# Substitutions in a minibinder against a Methylobacterium DUF302 protein

The target is a DUF302 domain-containing protein from Methylobacterium, and the sequence used may cover just one domain of it. The site combines an exposed β-strand edge with neighbouring helices and loops.

Target sequence: MTETLDRLQTQVTEGGFTVVARVPHAKAAKGVGVDLRPTEVLIFGNPKGGTPLMACDQRIGLDLPLRALAWEDAAGKVWLAMPDPETFRSRYDLGTACDGPIQAMRAGIVRLMDKATEP

Starting minibinder, 89 residues: MRYFYFLRKSGDRERILAIFSEDGVLLASSRDDEAVVRELSRRLGLDARLVDGRYVISRERLEELARRETVEDDLPIAERDGDVIEVRV

The two are predicted to dock like this:
Amino acid sequence: MTETLDRLQTQVTEGGFTVVARVPHAKAAKGVGVDLRPTEVLIFGNPKGGTPLMACDQRIGLDLPLRALAWEDAAGKVWLAMPDPETFRSRYDLGTACDGPIQAMRAGIVRLMDKATEP
Amino acid sequence: MRYFYFLRKSGDRERILAIFSEDGVLLASSRDDEAVVRELSRRLGLDARLVDGRYVISRERLEELARRETVEDDLPIAERDGDVIEVRV
């Protein structure tokens, strides 16, 4: 699990993003006496990606910077997930005004995730 | 909202090649859109057309491919309706 986020962190850093934080949910859970399977978040972003979306609707700032979740399920399989920016369209009733920035962010997410999960 | 994920499977791993809307519009690809569409056309007979700068296939063709009566096991197509983009690593 940790290797997946380490690879993603390398890719986002090389892509000019700023890493804001790592959120070690399983480590934090141990601190409150709960044994949570491996679960961690990487938070990252940059103004070039986020500003066009917030210029379209400032409320999108609730969903930024980007977050990637990696976890290990009960079968021992590792997963990587990120929010899909297409949801901004319906959540904020944007119409087509933000199509460009939404598509750009979605394309970037898919490419980053693919690089992080290469064999 | 519903999406069709065109995936590449290698052992227990899966990687996203492309995401299409339920209306057949290409929304994202893991590489260059033209290169991915060309590969999918060769492997699956995708029959995509370029309309107003976007790759589009008919809903009927998309549903036919998703049924996967004789589709290759290393190129699964999954219908997903979540708010997340996720893969098995």

All structures and outcomes here are predicted rather than measured, so real binding may differ. Every substitution is in the binder, and each mutant is compared with the current lead, the best design up to that point.

## Asp12→Glu + Asp33→Asn

This pair is expected to leave affinity about the same, so the starting design remains the lead. In its loop, Glu12 keeps the salt bridge that Asp12 makes with target Lys77. Helical position 33 loses its charge and its bridge to target Arg111, which suggests that bridge adds little.

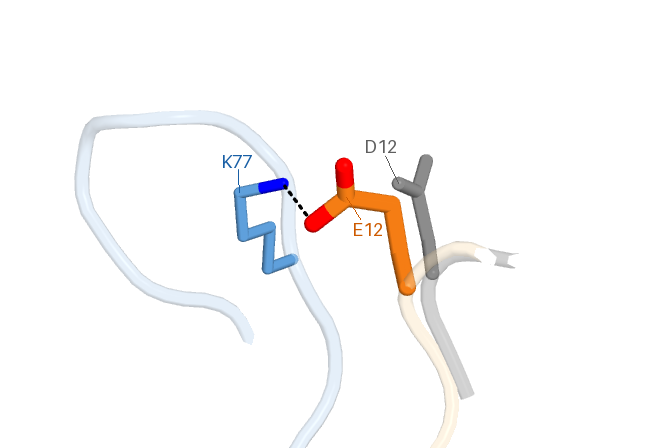
Asp12→Glu beside target Lys77, with the old side chain gray, the new one orange and target residues blue. These views use one predicted model apiece and draw its polar contacts as dashes; the text counts only contacts that most of the models share.

## Tyr3→Arg

Tyr3→Arg, in the first strand, is expected to enhance affinity and gives a new lead. Tyrosine rests against target Glu86, whereas arginine forms a salt bridge with target Asp84. That pairing seems to outweigh the nearby positive charge of target Arg106 and the loss of two binder contacts: Arg13 with target Thr117, and Asp33 with target Arg111.

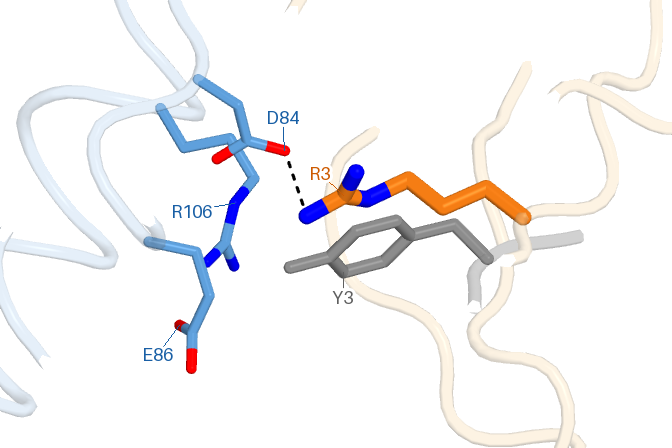
Tyr3→Arg with target Asp84, Glu86 and Arg106.

## Arg15→Asn

Arg15→Asn is expected to reduce affinity greatly and is discarded. From the second strand, arginine bridges to target Asp114 and Glu118 and lies against target Thr117. Short, neutral asparagine cannot form salt bridges, a likely cause, although the mutant's placement is too uncertain to describe its contacts.

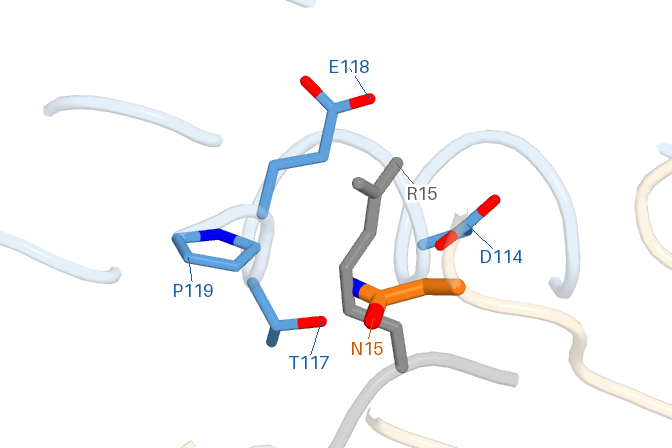
Arg15→Asn near target Asp114, Thr117 and Glu118.

## Glu86→Leu

Little change in affinity is expected from Glu86→Leu, and the current lead stands. In the binder's last strand, glutamate touches target Ala81, while leucine also reaches target Trp71 and Trp79. The added hydrophobic contact brings no evident benefit.

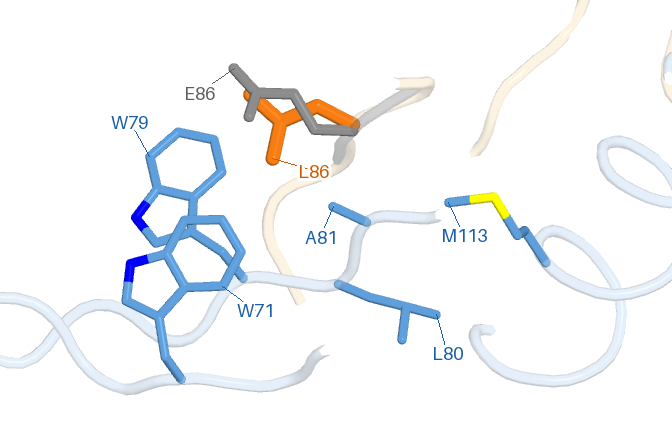
Glu86→Leu with target Trp71, Trp79 and Ala81.

## Val89→Ala

At the binder's C-terminus, Val89→Ala is expected to enhance affinity greatly and is carried forward. Both residues make a backbone hydrogen bond with target Val78. Valine presses against target Thr4, whereas alanine hydrogen-bonds to it through the binder backbone. Binder Arg13 and Glu14 also gain contacts with target Thr117. The smaller side chain may let this end settle closer.

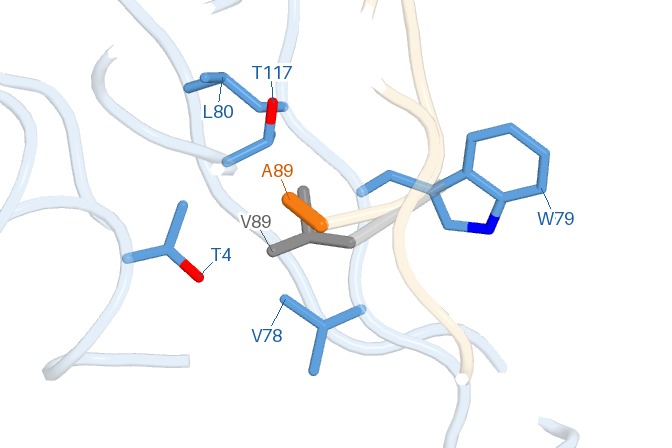
Val89→Ala among target Thr4, Val78, Trp79 and Leu80.

## Arg3→Glu + Glu86→Asp

Together these substitutions are expected to reduce affinity sharply, and neither is kept. Glu3 gains a salt bridge with target Arg106 but puts a negative charge beside arginine's former partner, target Asp84. Asp86 still touches target Ala81. Charge reversal is a plausible cause, though the two effects are not separated.

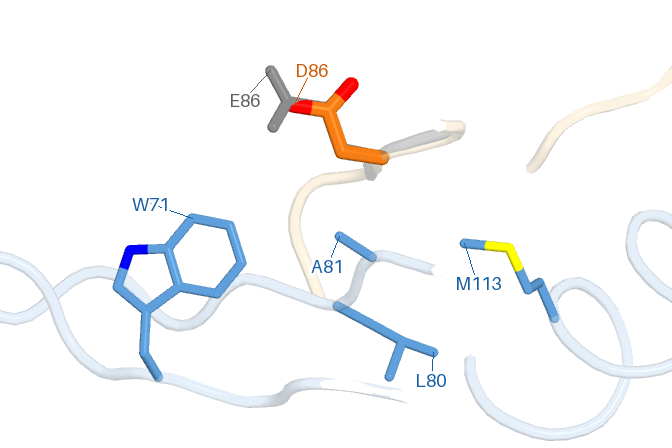
Glu86→Asp near target Trp71, Leu80 and Ala81.

## Glu86→Gln

Expected affinity holds about level with Glu86→Gln, so the lead keeps glutamate. Like leucine, glutamine adds target Trp71 and Trp79 to the existing contact with target Ala81. Neither the charge here nor touching these rings appears decisive.

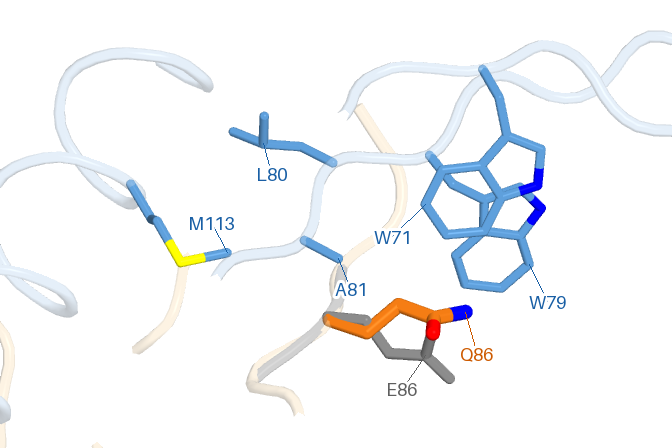
Glu86→Gln with target Trp71, Trp79 and Ala81.

## Arg15→His + Val87→Met

This mutant is expected to reduce affinity greatly and is set aside. Histidine hydrogen-bonds to target Asp114 and Thr117 but lacks arginine's salt bridges. In the last strand, Met87 keeps the backbone bond to target Leu80 and adds contact with target Met113 and Thr117. Lost charge pairing would fit the Arg15→Asn result, but methionine may also contribute.

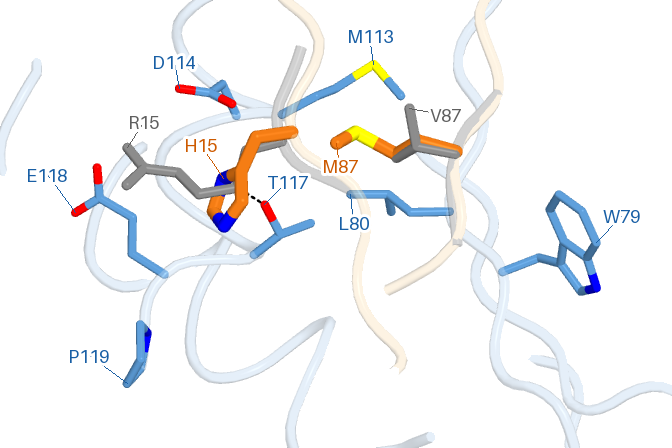
Arg15→His + Val87→Met with target Leu80, Met113, Asp114, Thr117 and Glu118.

## Glu14→Tyr

A large reduction in affinity is expected from Glu14→Tyr, which is not adopted. This second-strand position loses its backbone hydrogen bond to target Thr117, and tyrosine only grazes that residue. Binder Val84 and Ala89 also lose contacts along the target strand, hinting at a wider shift in fit.

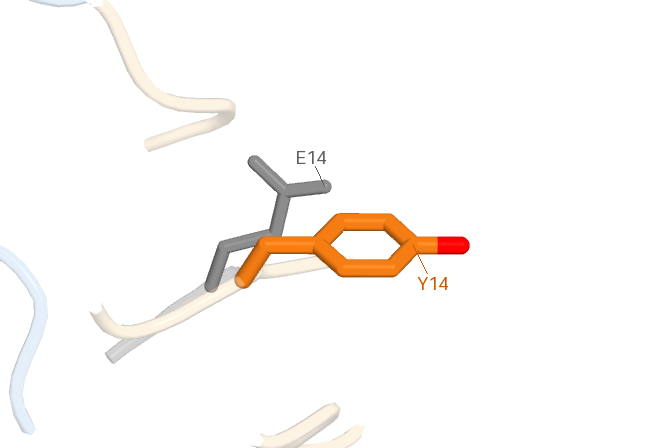
Glu14→Tyr, with no target residue near enough to draw.

## Arg15→Trp

Arg15→Trp is expected to reduce affinity severely, so arginine stays. The mutant cannot be placed reliably on the target. Tryptophan offers bulk without charge, so it probably cannot replace arginine's pairing with target Asp114 and Glu118.

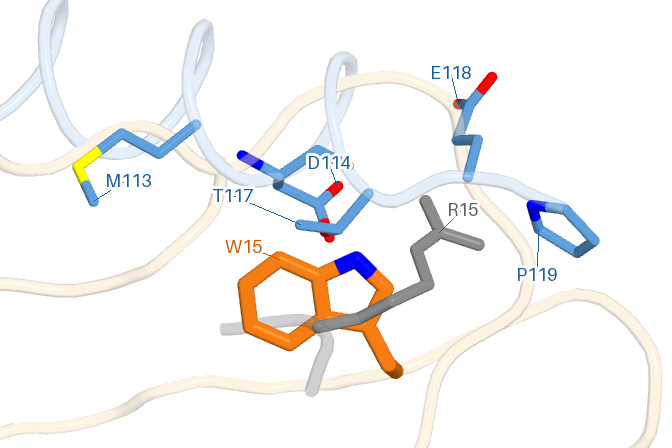
Arg15→Trp, laid onto the current lead's pose, near target Asp114, Thr117 and Glu118.

## Arg3→Gln

Arg3→Gln is expected to reduce affinity greatly and is dropped. A hydrogen bond to target Arg106 replaces the salt bridge with target Asp84. This single substitution suggests that polarity alone cannot stand in for the positive charge.

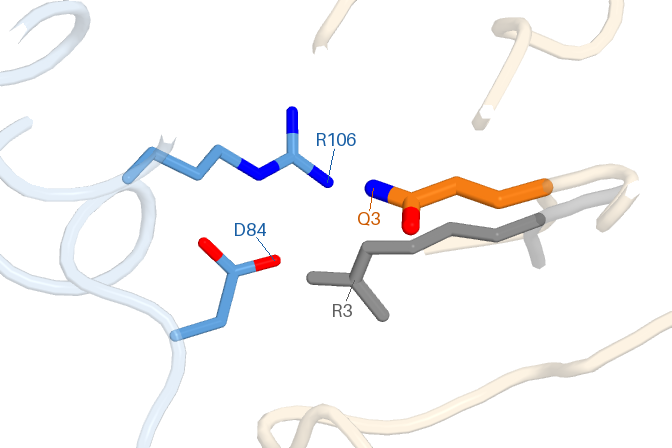
Arg3→Gln with target Asp84 and Arg106.

## Pro76→Tyr + Val84→Gln

This pair is expected to enhance affinity, and both substitutions join the lead. Position 76, in the seventh strand, has no consistent target contact before or after. In the last strand, Val84 touches target Ala81 and Met82, while glutamine retains only the former.

Elsewhere, binder Met1 meets target Thr87, and binder Arg15 and Ile16 gain hydrogen bonds with target Asp114. The local contacts do not explain the gain, which may be indirect and cannot be assigned to either substitution.

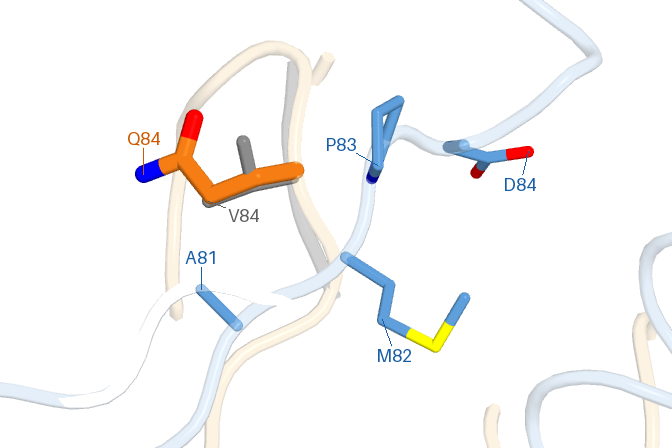
Val84→Gln beside target Ala81, Met82, Pro83 and Asp84.

## Ala89→Val

Restoring valine at position 89 is expected to reduce affinity, so alanine remains. Valine touches target Thr4, Val78, Trp79 and Thr117, but the terminal backbone loses its hydrogen bonds to target Thr4 and Arg7. Those bonds seem more valuable than extra packing.

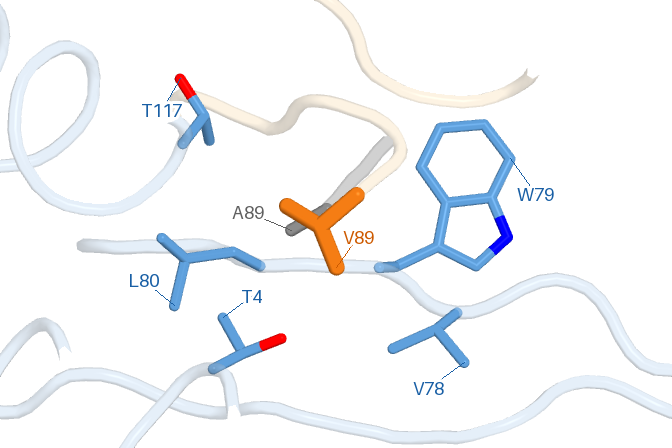
Ala89→Val among target Thr4, Val78, Trp79 and Thr117.

## Ser30→Trp

Reduced affinity is expected for Ser30→Trp, leaving the lead unchanged. Either loop residue lies against target Asp114, so the large ring gains no new partner. Binder Met1 loses target Thr87 and binder Ile16 loses its bond to target Asp114, perhaps because the bulk nudges the binder aside.

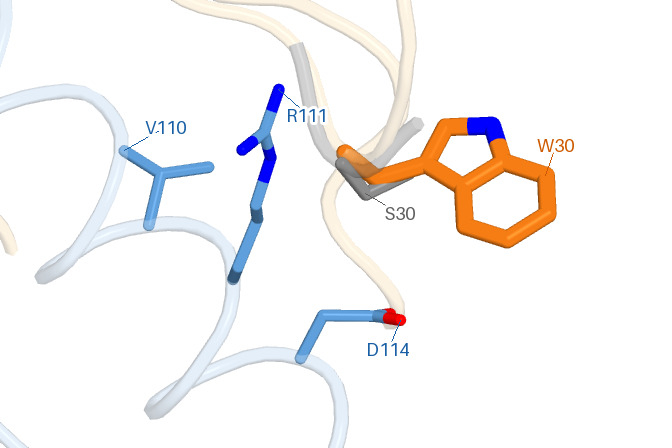
Ser30→Trp near target Val110, Arg111 and Asp114.

## Arg3→Gln, with Tyr76 and Gln84 present

On the current lead, Arg3→Gln is again expected to reduce affinity and is not kept. This time glutamine hydrogen-bonds to target Asp84. Even with the same partner, a neutral bond appears less favorable than arginine's salt bridge.

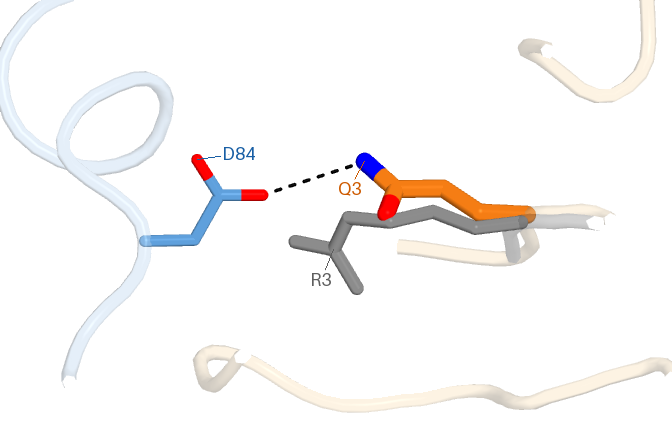
Arg3→Gln beside target Asp84.

## Ser30→Tyr + Ala89→Trp

These substitutions are expected to reduce affinity greatly, and both are rejected. Tyr30, like serine, contacts target Asp114. Trp89 spreads over target Glu3, Thr4, Arg7 and Thr117, while its backbone loses the bonds to target Thr4 and Arg7. Earlier mutants suggest that bulk could be costly at either position.

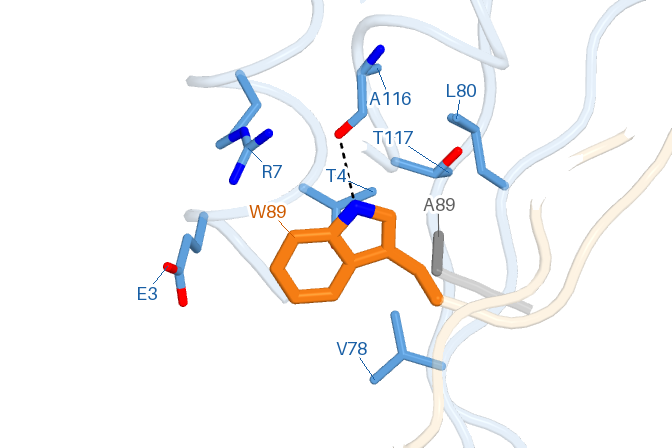
Ala89→Trp among target Glu3, Thr4, Arg7, Val78 and Thr117.

## Arg3→Tyr + Ala89→Val

This double reversion is expected to reduce affinity sharply, so the current lead stands. Tyrosine hydrogen-bonds to target Asp84 in place of the salt bridge, and valine again gives up the bonds to target Thr4 and Arg7. The drop exceeds that of Ala89→Val alone, suggesting that both substitutions contribute.

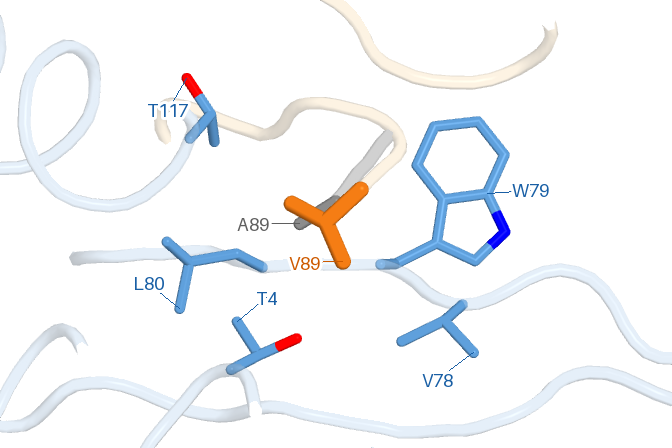
Ala89→Val with target Thr4, Val78, Trp79 and Thr117.

## Asp83→Glu + Gln84→Asn

Affinity is expected to stay about the same with this pair, which is not carried forward. Loop residue 83 keeps its backbone bond to target Asp84, and the longer glutamate adds a salt bridge with target Arg91. Binder position 84 shifts its contact from target Ala81 to Met82. The new bridge may be worth little, or its benefit may be offset.

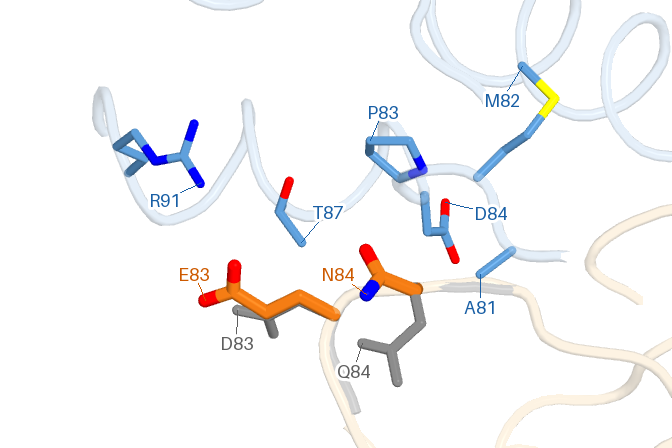
Asp83→Glu + Gln84→Asn near target Ala81, Met82, Asp84 and Arg91.

## Tyr3→Arg + Pro76→Tyr + Val84→Gln + Val89→Ala

The best design overall carries these four substitutions, which together are expected to enhance affinity greatly over the start. Its interface is predicted with confidence.

Final sequence: MRRFYFLRKSGDRERILAIFSEDGVLLASSRDDEAVVRELSRRLGLDARLVDGRYVISRERLEELARRETVEDDLYIAERDGDQIEVRA

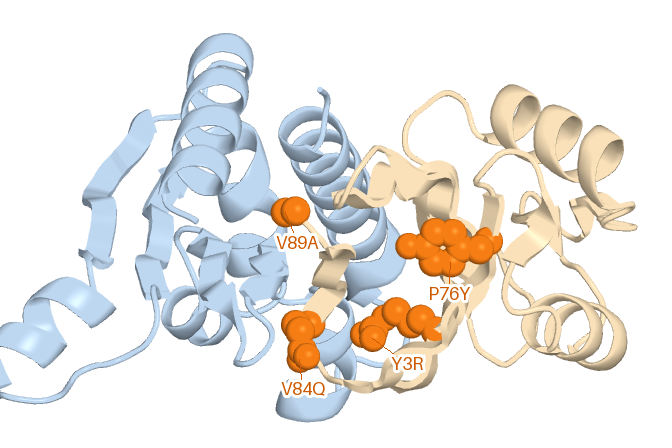
The final complex, with the target pale blue, the binder pale orange and side chains that differ from the start as orange spheres.

## What this target wants from a binder

The predictions favor a binder that pairs with the target's strand edge, here through backbone bonds from positions 83, 85, 87 and 89 to target Asp84, Met82, Leu80 and Val78. Nonpolar binder residues Ile16, Leu27, Ala28 and Ile85, none of them varied, cover target Arg106, Val110 and Met113 on the adjoining helix.

Among the side chains tried, the predictions favor arginine at position 15, facing target Asp114 and Glu118, and at position 3, facing target Asp84. They also favor small alanine at 89, glutamate over tyrosine at 14, and Tyr76 with Gln84 as a pair. Position 86 tolerates leucine or glutamine without gain.

The predictions argue against replacing either arginine or adding bulk at positions 30 and 89. At this site, a side chain that touches more of the target does not necessarily raise expected affinity.